The target was the small ribosomal subunit protein uS7c (rps7) of Euglena longa.

Target sequence: MSTRKLQKRKILPNDSIYNSLLVSQTINKILSKGKKNIARYIFYKSMQNIEKIKNENPLDIFKKAVDNATPSIELRTQKRKKGQISKISIKTKLERRNKIALKFIINSAKKRSEKNIIQKLQGEILDAYNNTGAAVQKKEEIEKSKSPVNNNKKFISKNKKSKNKKQKKRLKRKKNIY

Starting antibody Fv (heavy chain H: and light chain L:, each numbered sequentially): VH: QITLKESGPTLVKPTQTLTLTCTVSGFSLSSYYVHWIRQPPGKALEWLGVIYYSGSTDYNAAFMSRLTITKDNSKNQVVLTMNNMDPVDTATYYCARDYYDLRGYYFDYWGQGTLVTVSS VL: DIQMTQSPSSLSASVGDRVTITCKASQDISNYVAWYQQKPGKAPKLLIYAASSLQSGVPDRFSGSGYGTDFTFTISSLQPEDIATYFCQQYDDLPYTFGQGTKLEIK

All structures and effects on binding described here were a model's predictions, not measurements.

## Round 1

The edit L:p.Tyr96Trp enlarged an aromatic side chain in CDR-L3. The tyrosine had no known partners, because the starting design could not be placed reliably on the target. Predicted binding was unchanged relative to the parent sequence. The larger ring left the placement just as uncertain and was dropped.

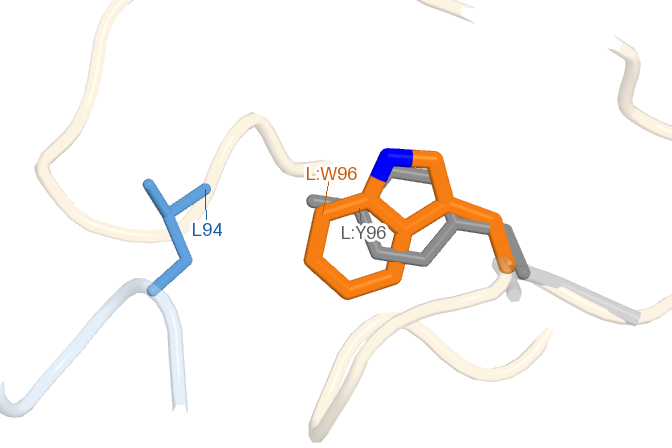
L:p.Tyr96Trp near target Leu94, with the old binder laid onto the new pose (old side chain gray, new one orange, target residues blue). Here and below, any dashes link polar atoms that lie close in one sampled model; the discussion ignores those that don't recur across predictions.

## Round 2

H:p.Tyr105Leu removed a ring from CDR-H3, and L:p.Asp93Asn removed a charge from CDR-L3. Neither old residue had assignable contacts. The model estimated that the pair did not change binding. No dependable pose emerged, and the parent sequence stayed.

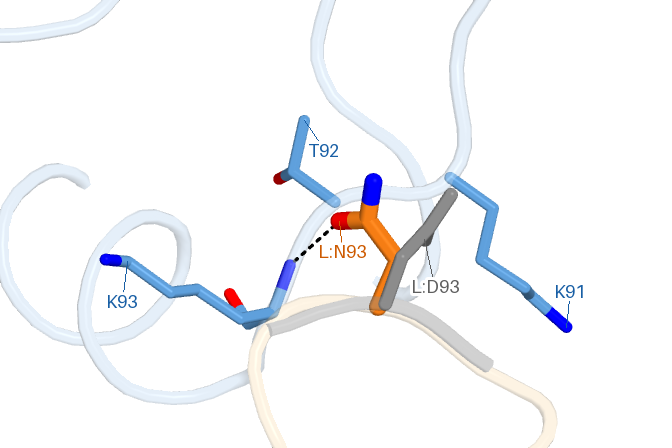
L:p.Asp93Asn, overlaid near target Lys91, Thr92 and Lys93.

## Round 3

H:p.Ser54Arg put a long, positive side chain in CDR-H2, alongside L:p.Asp93Asn. The old residues' partners were again undefined. Computed binding remained as poor as that of the parent sequence. The variant had no trustworthy contacts to interpret, and neither edit was kept.

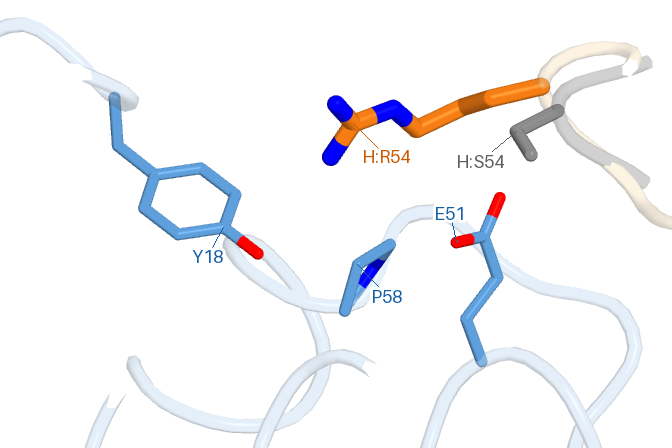
H:p.Ser54Arg, overlaid near target Tyr18, Glu51 and Pro58.

## Round 4

H:p.Asp101Ser in CDR-H3 and L:p.Asp93Asn replaced two acidic residues, both without established contacts, with neutral polar ones. Taking on these edits brought no change in expected binding. Shedding negative charge here did not settle the pose, so the starting design remained the parent sequence.

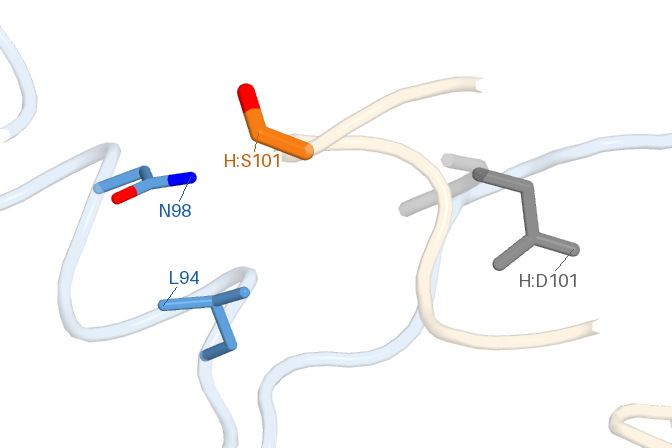
H:p.Asp101Ser, overlaid near target Leu94 and Asn98.

## Round 5

H:p.Ser30Thr in CDR-H1 came with H:p.Leu102Phe and H:p.Tyr106Gly in CDR-H3, all at positions with no defined partners. According to the prediction, this variant bound far better than the parent sequence, and all three edits were carried forward.

The antibody now had a credible pose. H:Phe102 lay against target Leu21, Leu22, Gln25, Glu95, Asn98 and Lys99, a helical patch where leucines and the carbon stems of polar side chains could accommodate a broad ring. H:Thr30 only grazed target Asp60, and H:Gly106 made no lasting contact. The phenylalanine plausibly supplied an anchor while the glycine gave the loop room or flexibility, although this round could not separate the three edits.

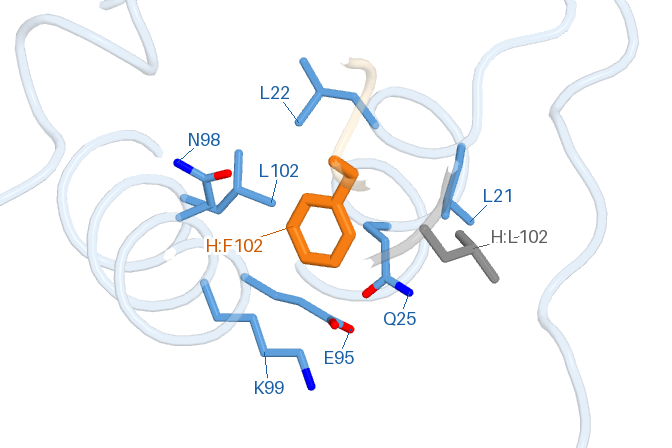
H:p.Leu102Phe, overlaid among target Leu21, Leu22, Gln25, Glu95, Asn98, Lys99 and Leu102.

## Round 6

H:p.Tyr33Asn in CDR-H1 was paired with L:p.Asp92Trp in CDR-L3. H:Tyr33 had rested against target Asp67 and hydrogen-bonded to it. L:Asp92 had formed a salt bridge with target Lys93, while lying near the like charge of target Glu95. The variant was predicted to lose a great deal of affinity and was discarded.

Its pose was no longer reliable. Asparagine probably could not match the tyrosine's reach, and tryptophan could not pair with a lysine's charge as aspartate had. Either loss, or both, might have been responsible.

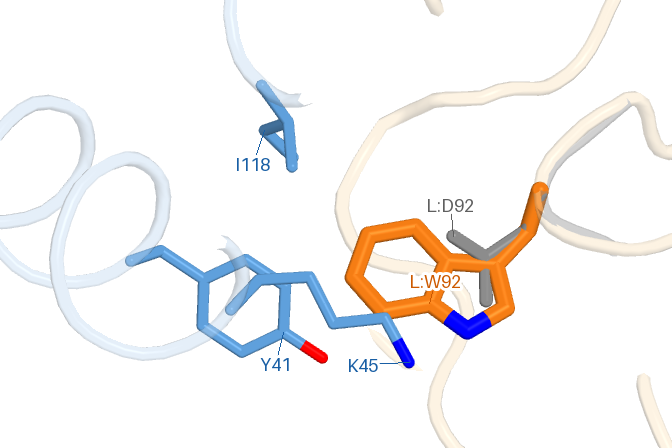
L:p.Asp92Trp, overlaid near target Tyr41, Lys45 and Ile118.

## Round 7

Four edits came together: H:p.Thr30Ser, H:p.Gly55Asp in CDR-H2, H:p.Phe107Met in CDR-H3, and L:p.Asp93Asn. H:Thr30 had brushed target Asp60 and L:Asp93 had leaned on target Lys93, while the other two had no persistent partners. Predicted binding improved slightly, and the variant became the parent sequence.

The new residues behaved much like the old. Elsewhere, the framework residue L:Tyr67 met target Gln7, but H:Ser54 lost a backbone hydrogen bond to target Asp67, H:Asp58 its salt bridge with target Lys91, and H:Tyr100 its hydrogen bond to target Asn98. These contacts did not explain the gain.

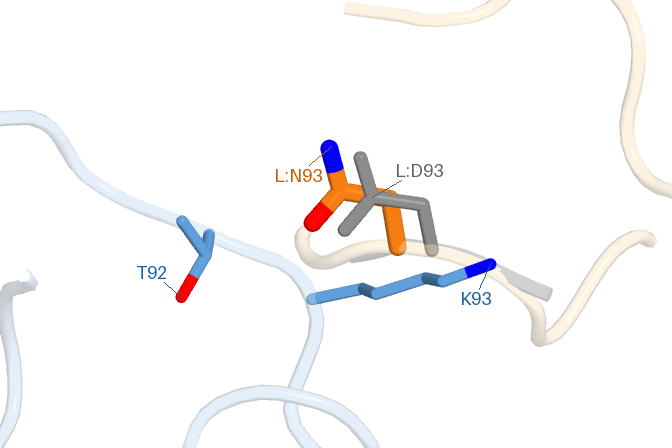
L:p.Asp93Asn beside target Thr92 and Lys93.

## Round 8

H:p.Ser30Asp and H:p.Asp55Gly were combined with H:p.Tyr109Val, at the end of CDR-H3. Of the old residues, only H:Ser30 had reached the target, lightly, at Asp60. The model estimated that the edits slightly diminished binding, and none was kept.

H:Asp30 still skimmed target Asp60. H:Ser54 gained hydrogen bonds to target Asp67, and H:Tyr99 settled against target Lys63. However, H:Asp101 lost its salt bridge to that lysine, and packing lapsed between H:Tyr33 and target Asp67 and between L:Tyr67 and target Gln7. The losses may have narrowly outweighed the gains.

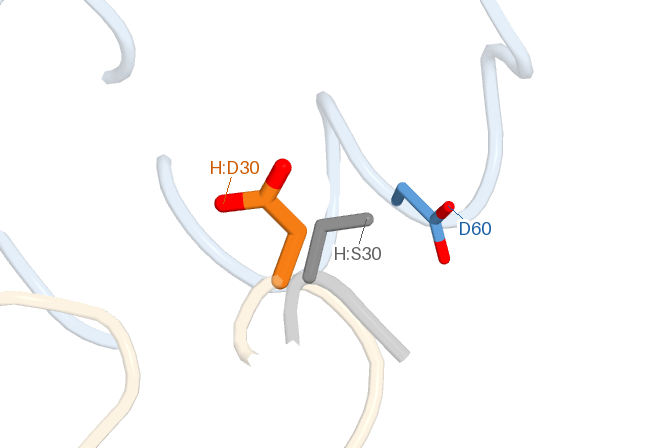
H:p.Ser30Asp beside target Asp60.

## Round 9

H:p.Asp55Gly, H:p.Gly106Ala and H:p.Tyr109Val altered three residues that had no stable contact with the target. Relative to the parent sequence, computed binding deteriorated sharply, and the variant was set aside.

The antibody could no longer be placed with confidence. Since the other two edits had appeared in round 8 at little cost, suspicion fell on H:Ala106. Even a methyl group can crowd a tight loop or disfavor a backbone turn open to glycine.

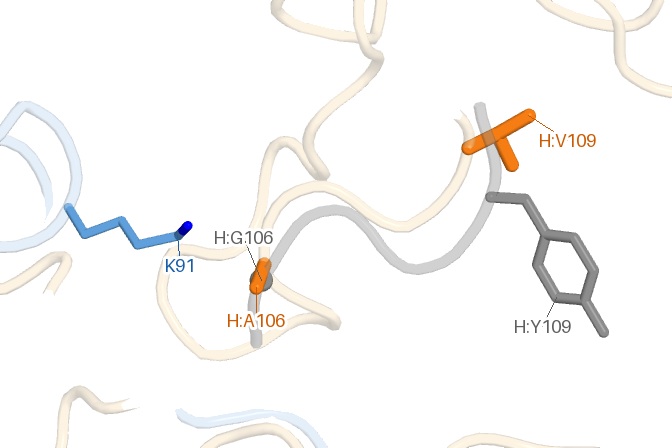
H:p.Gly106Ala and H:p.Tyr109Val, shown with target Lys91.

## Round 10

H:p.Asp55Gly and H:p.Tyr109Val were joined by H:p.Gly104Ser, at another CDR-H3 glycine. None of the old residues had engaged the target consistently. Adopting the three edits led to a slight loss of expected binding, so the parent sequence stood.

The new residues found no steady partners either, and H:Tyr100 regained its hydrogen bond to target Asn98, which left the decline unexplained. Comparison with round 9 suggested that the loop tolerated H:Ser104 much more readily than H:Ala106.

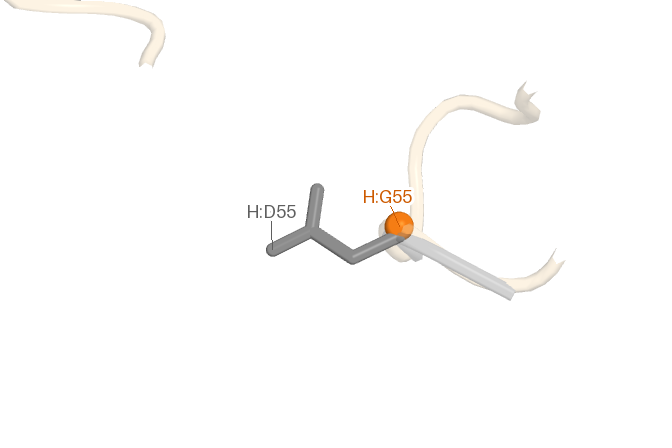
H:p.Asp55Gly, with no target residue close enough to be drawn.

## Round 11

H:p.Asp55Gly, H:p.Gly106Tyr and H:p.Met107Phe restored the starting residues at three positions that lacked regular target contacts. According to the prediction, the variant bound far worse than the parent sequence, and it was not retained.

The pose became uncertain even with H:Phe102 present. H:Gly55 and H:Phe107 had both belonged to the well-placed design of round 5, making H:Tyr106 the likely cause. Together with round 9, this implied that H:Gly106 mattered through the shape of the loop.

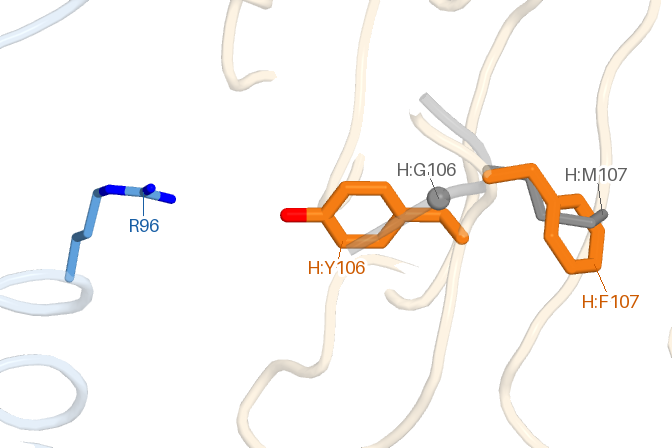
H:p.Gly106Tyr and H:p.Met107Phe, overlaid near target Arg96.

## Round 12

The single edit L:p.Leu94Phe replaced a CDR-L3 leucine that had made only glancing contact with target Arg97. The variant was predicted to gain a little affinity and became the parent sequence.

L:Phe94 packed against target Leu94, suggesting that the larger ring reached nonpolar surface that the smaller side chain had missed. H:Asp58 also recovered its salt bridge with target Lys91, while L:Tyr32 lost a hydrogen bond to target Glu95.

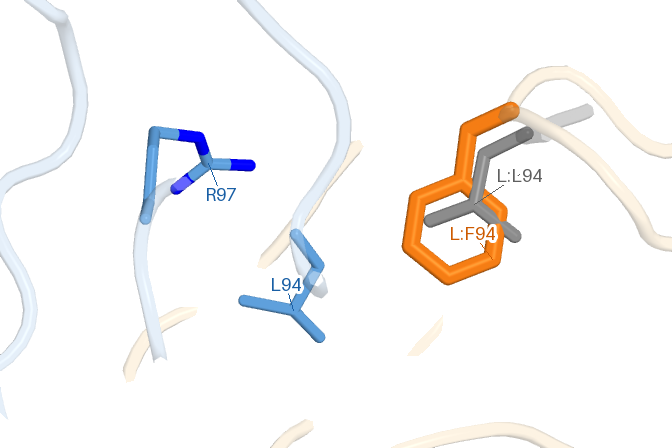
L:p.Leu94Phe beside target Leu94 and Arg97.

## Round 13

H:p.Asp55Gly and H:p.Tyr109Val were tried without other edits. Neither old residue had a sustained target contact. Predicted binding weakened slightly relative to the parent sequence, which was kept.

Neither replacement engaged the target, but the pose shifted. H:Ser54 regained its backbone hydrogen bond to target Asp67, and L:Tyr32 its hydrogen bond to target Glu95. These gains did not account for the decline, which was presumably indirect.

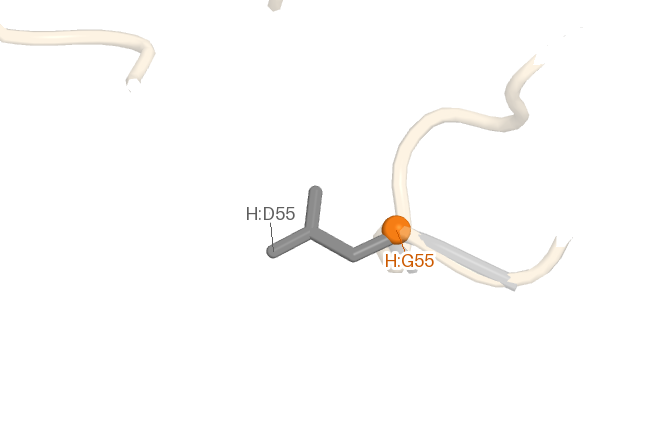
H:p.Asp55Gly in overlay, with no target residue near enough to be drawn.

## Round 14

H:p.Ser30Thr accompanied H:p.Asp55Gly and H:p.Tyr109Val. Only the serine had touched the target, faintly, at Asp60. The model estimated that the edits diminished binding, and they were dropped.

H:Thr30 kept that faint contact in a shifted pose. Hydrogen bonds returned from the H:Ser54 backbone to target Asp67 and from H:Tyr100 to target Asn98. Against this, H:Ser54 left target Asn68, H:Asp58 lost its bridge to target Lys91, and L:Tyr67 lost a hydrogen bond to the backbone of target Arg9, whose positive charge now lay near H:Arg103. The decline exceeded that of round 13, so threonine appeared less suitable than serine in this background.

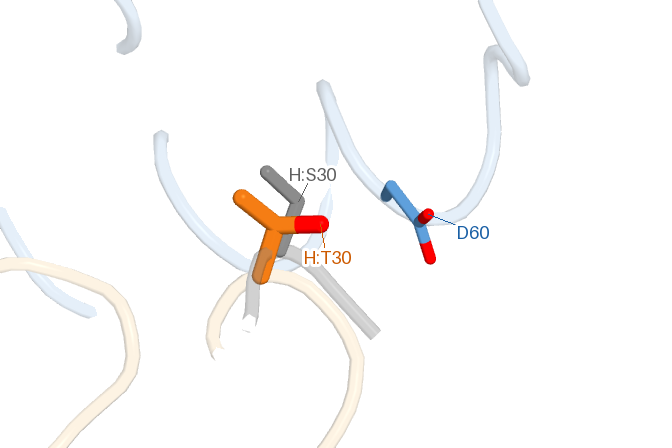
H:p.Ser30Thr beside target Asp60.

## Round 15

H:p.Ser56Arg in CDR-H2, H:p.Tyr109Val, and L:p.Asp28Ser in CDR-L1 replaced residues with no firm target partners. The result was a slight loss of expected binding, and the parent sequence was retained.

H:Arg56 formed a salt bridge with target Glu143 and a hydrogen bond to the backbone of target Thr70, but also approached target Lys139. The pose shifted, restoring the hydrogen bonds gained in round 13. Meanwhile, H:Ser54 stopped packing against target Asp67 and Asn68, and L:Tyr67 lost its bond to target Arg9. Repulsion and lost packing may have offset the new bonds, though no single edit could be blamed.

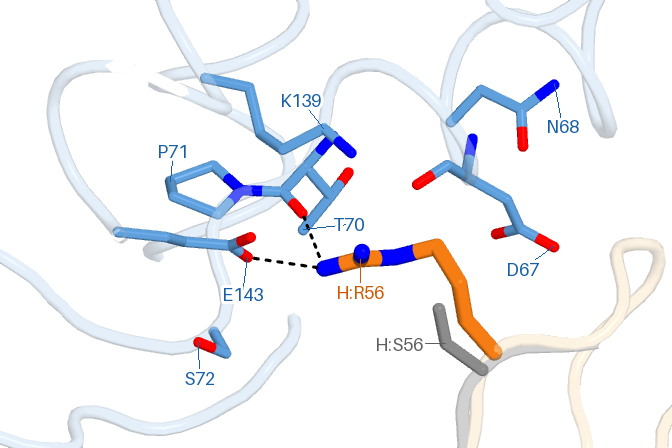
H:p.Ser56Arg among target Asp67, Asn68, Thr70, Lys139 and Glu143.

## What the predictions favored

The best design came from round 12 and was predicted to bind far better than the start, with a confidently modelled interface. It carried H:p.Gly55Asp, H:p.Leu102Phe, H:p.Tyr106Gly, H:p.Phe107Met, L:p.Asp93Asn and L:p.Leu94Phe.

Final sequence: VH: QITLKESGPTLVKPTQTLTLTCTVSGFSLSSYYVHWIRQPPGKALEWLGVIYYSDSTDYNAAFMSRLTITKDNSKNQVVLTMNNMDPVDTATYYCARDYYDFRGYGMDYWGQGTLVTVSS VL: DIQMTQSPSSLSASVGDRVTITCKASQDISNYVAWYQQKPGKAPKLLIYAASSLQSGVPDRFSGSGYGTDFTFTISSLQPEDIATYFCQQYDNFPYTFGQGTKLEIK

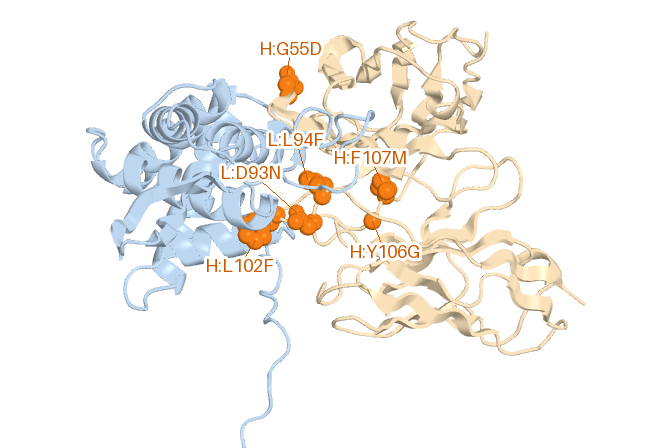
The final complex, with the target pale blue, the binder pale orange and side chains that differ from the start as orange spheres.

The predictions favored aromatic rings against the target's helices. H:Phe102 covered the patch around target Leu21, Leu22 and Asn98, while H:Tyr33, H:Tyr52, H:Tyr100 and L:Phe94 gathered on target Leu94. H:Tyr53 lay along target Lys63, Lys64 and Asp67.

Around these rings, the favored design met basic residues with acids: H:Asp58 paired with target Lys91 and Arg97, and L:Asp92 with target Arg9 and Lys93. H:Asp101 hydrogen-bonded to target Ser20 and the backbone of target Leu21 and Leu22. The hydroxyl-bearing H:Ser31, H:Tyr33 and H:Tyr99 bonded to target Asp60, Asp67 and Lys63, respectively. Framework residues extended the interface, with H:Ala61 and H:Met64 at the target's C-terminus and L:Tyr67 near its N-terminus. Many of these positions were never varied, so their roles rested on the modelled structure alone.

The predictions also favored glycine at H:106, despite its lack of steady contact. They argued most strongly against variants with alanine or tyrosine there, and against replacing H:Tyr33 and L:Asp92 together. More mildly, they disfavored combining H:p.Asp55Gly with H:p.Tyr109Val, even when new hydrogen bonds appeared elsewhere.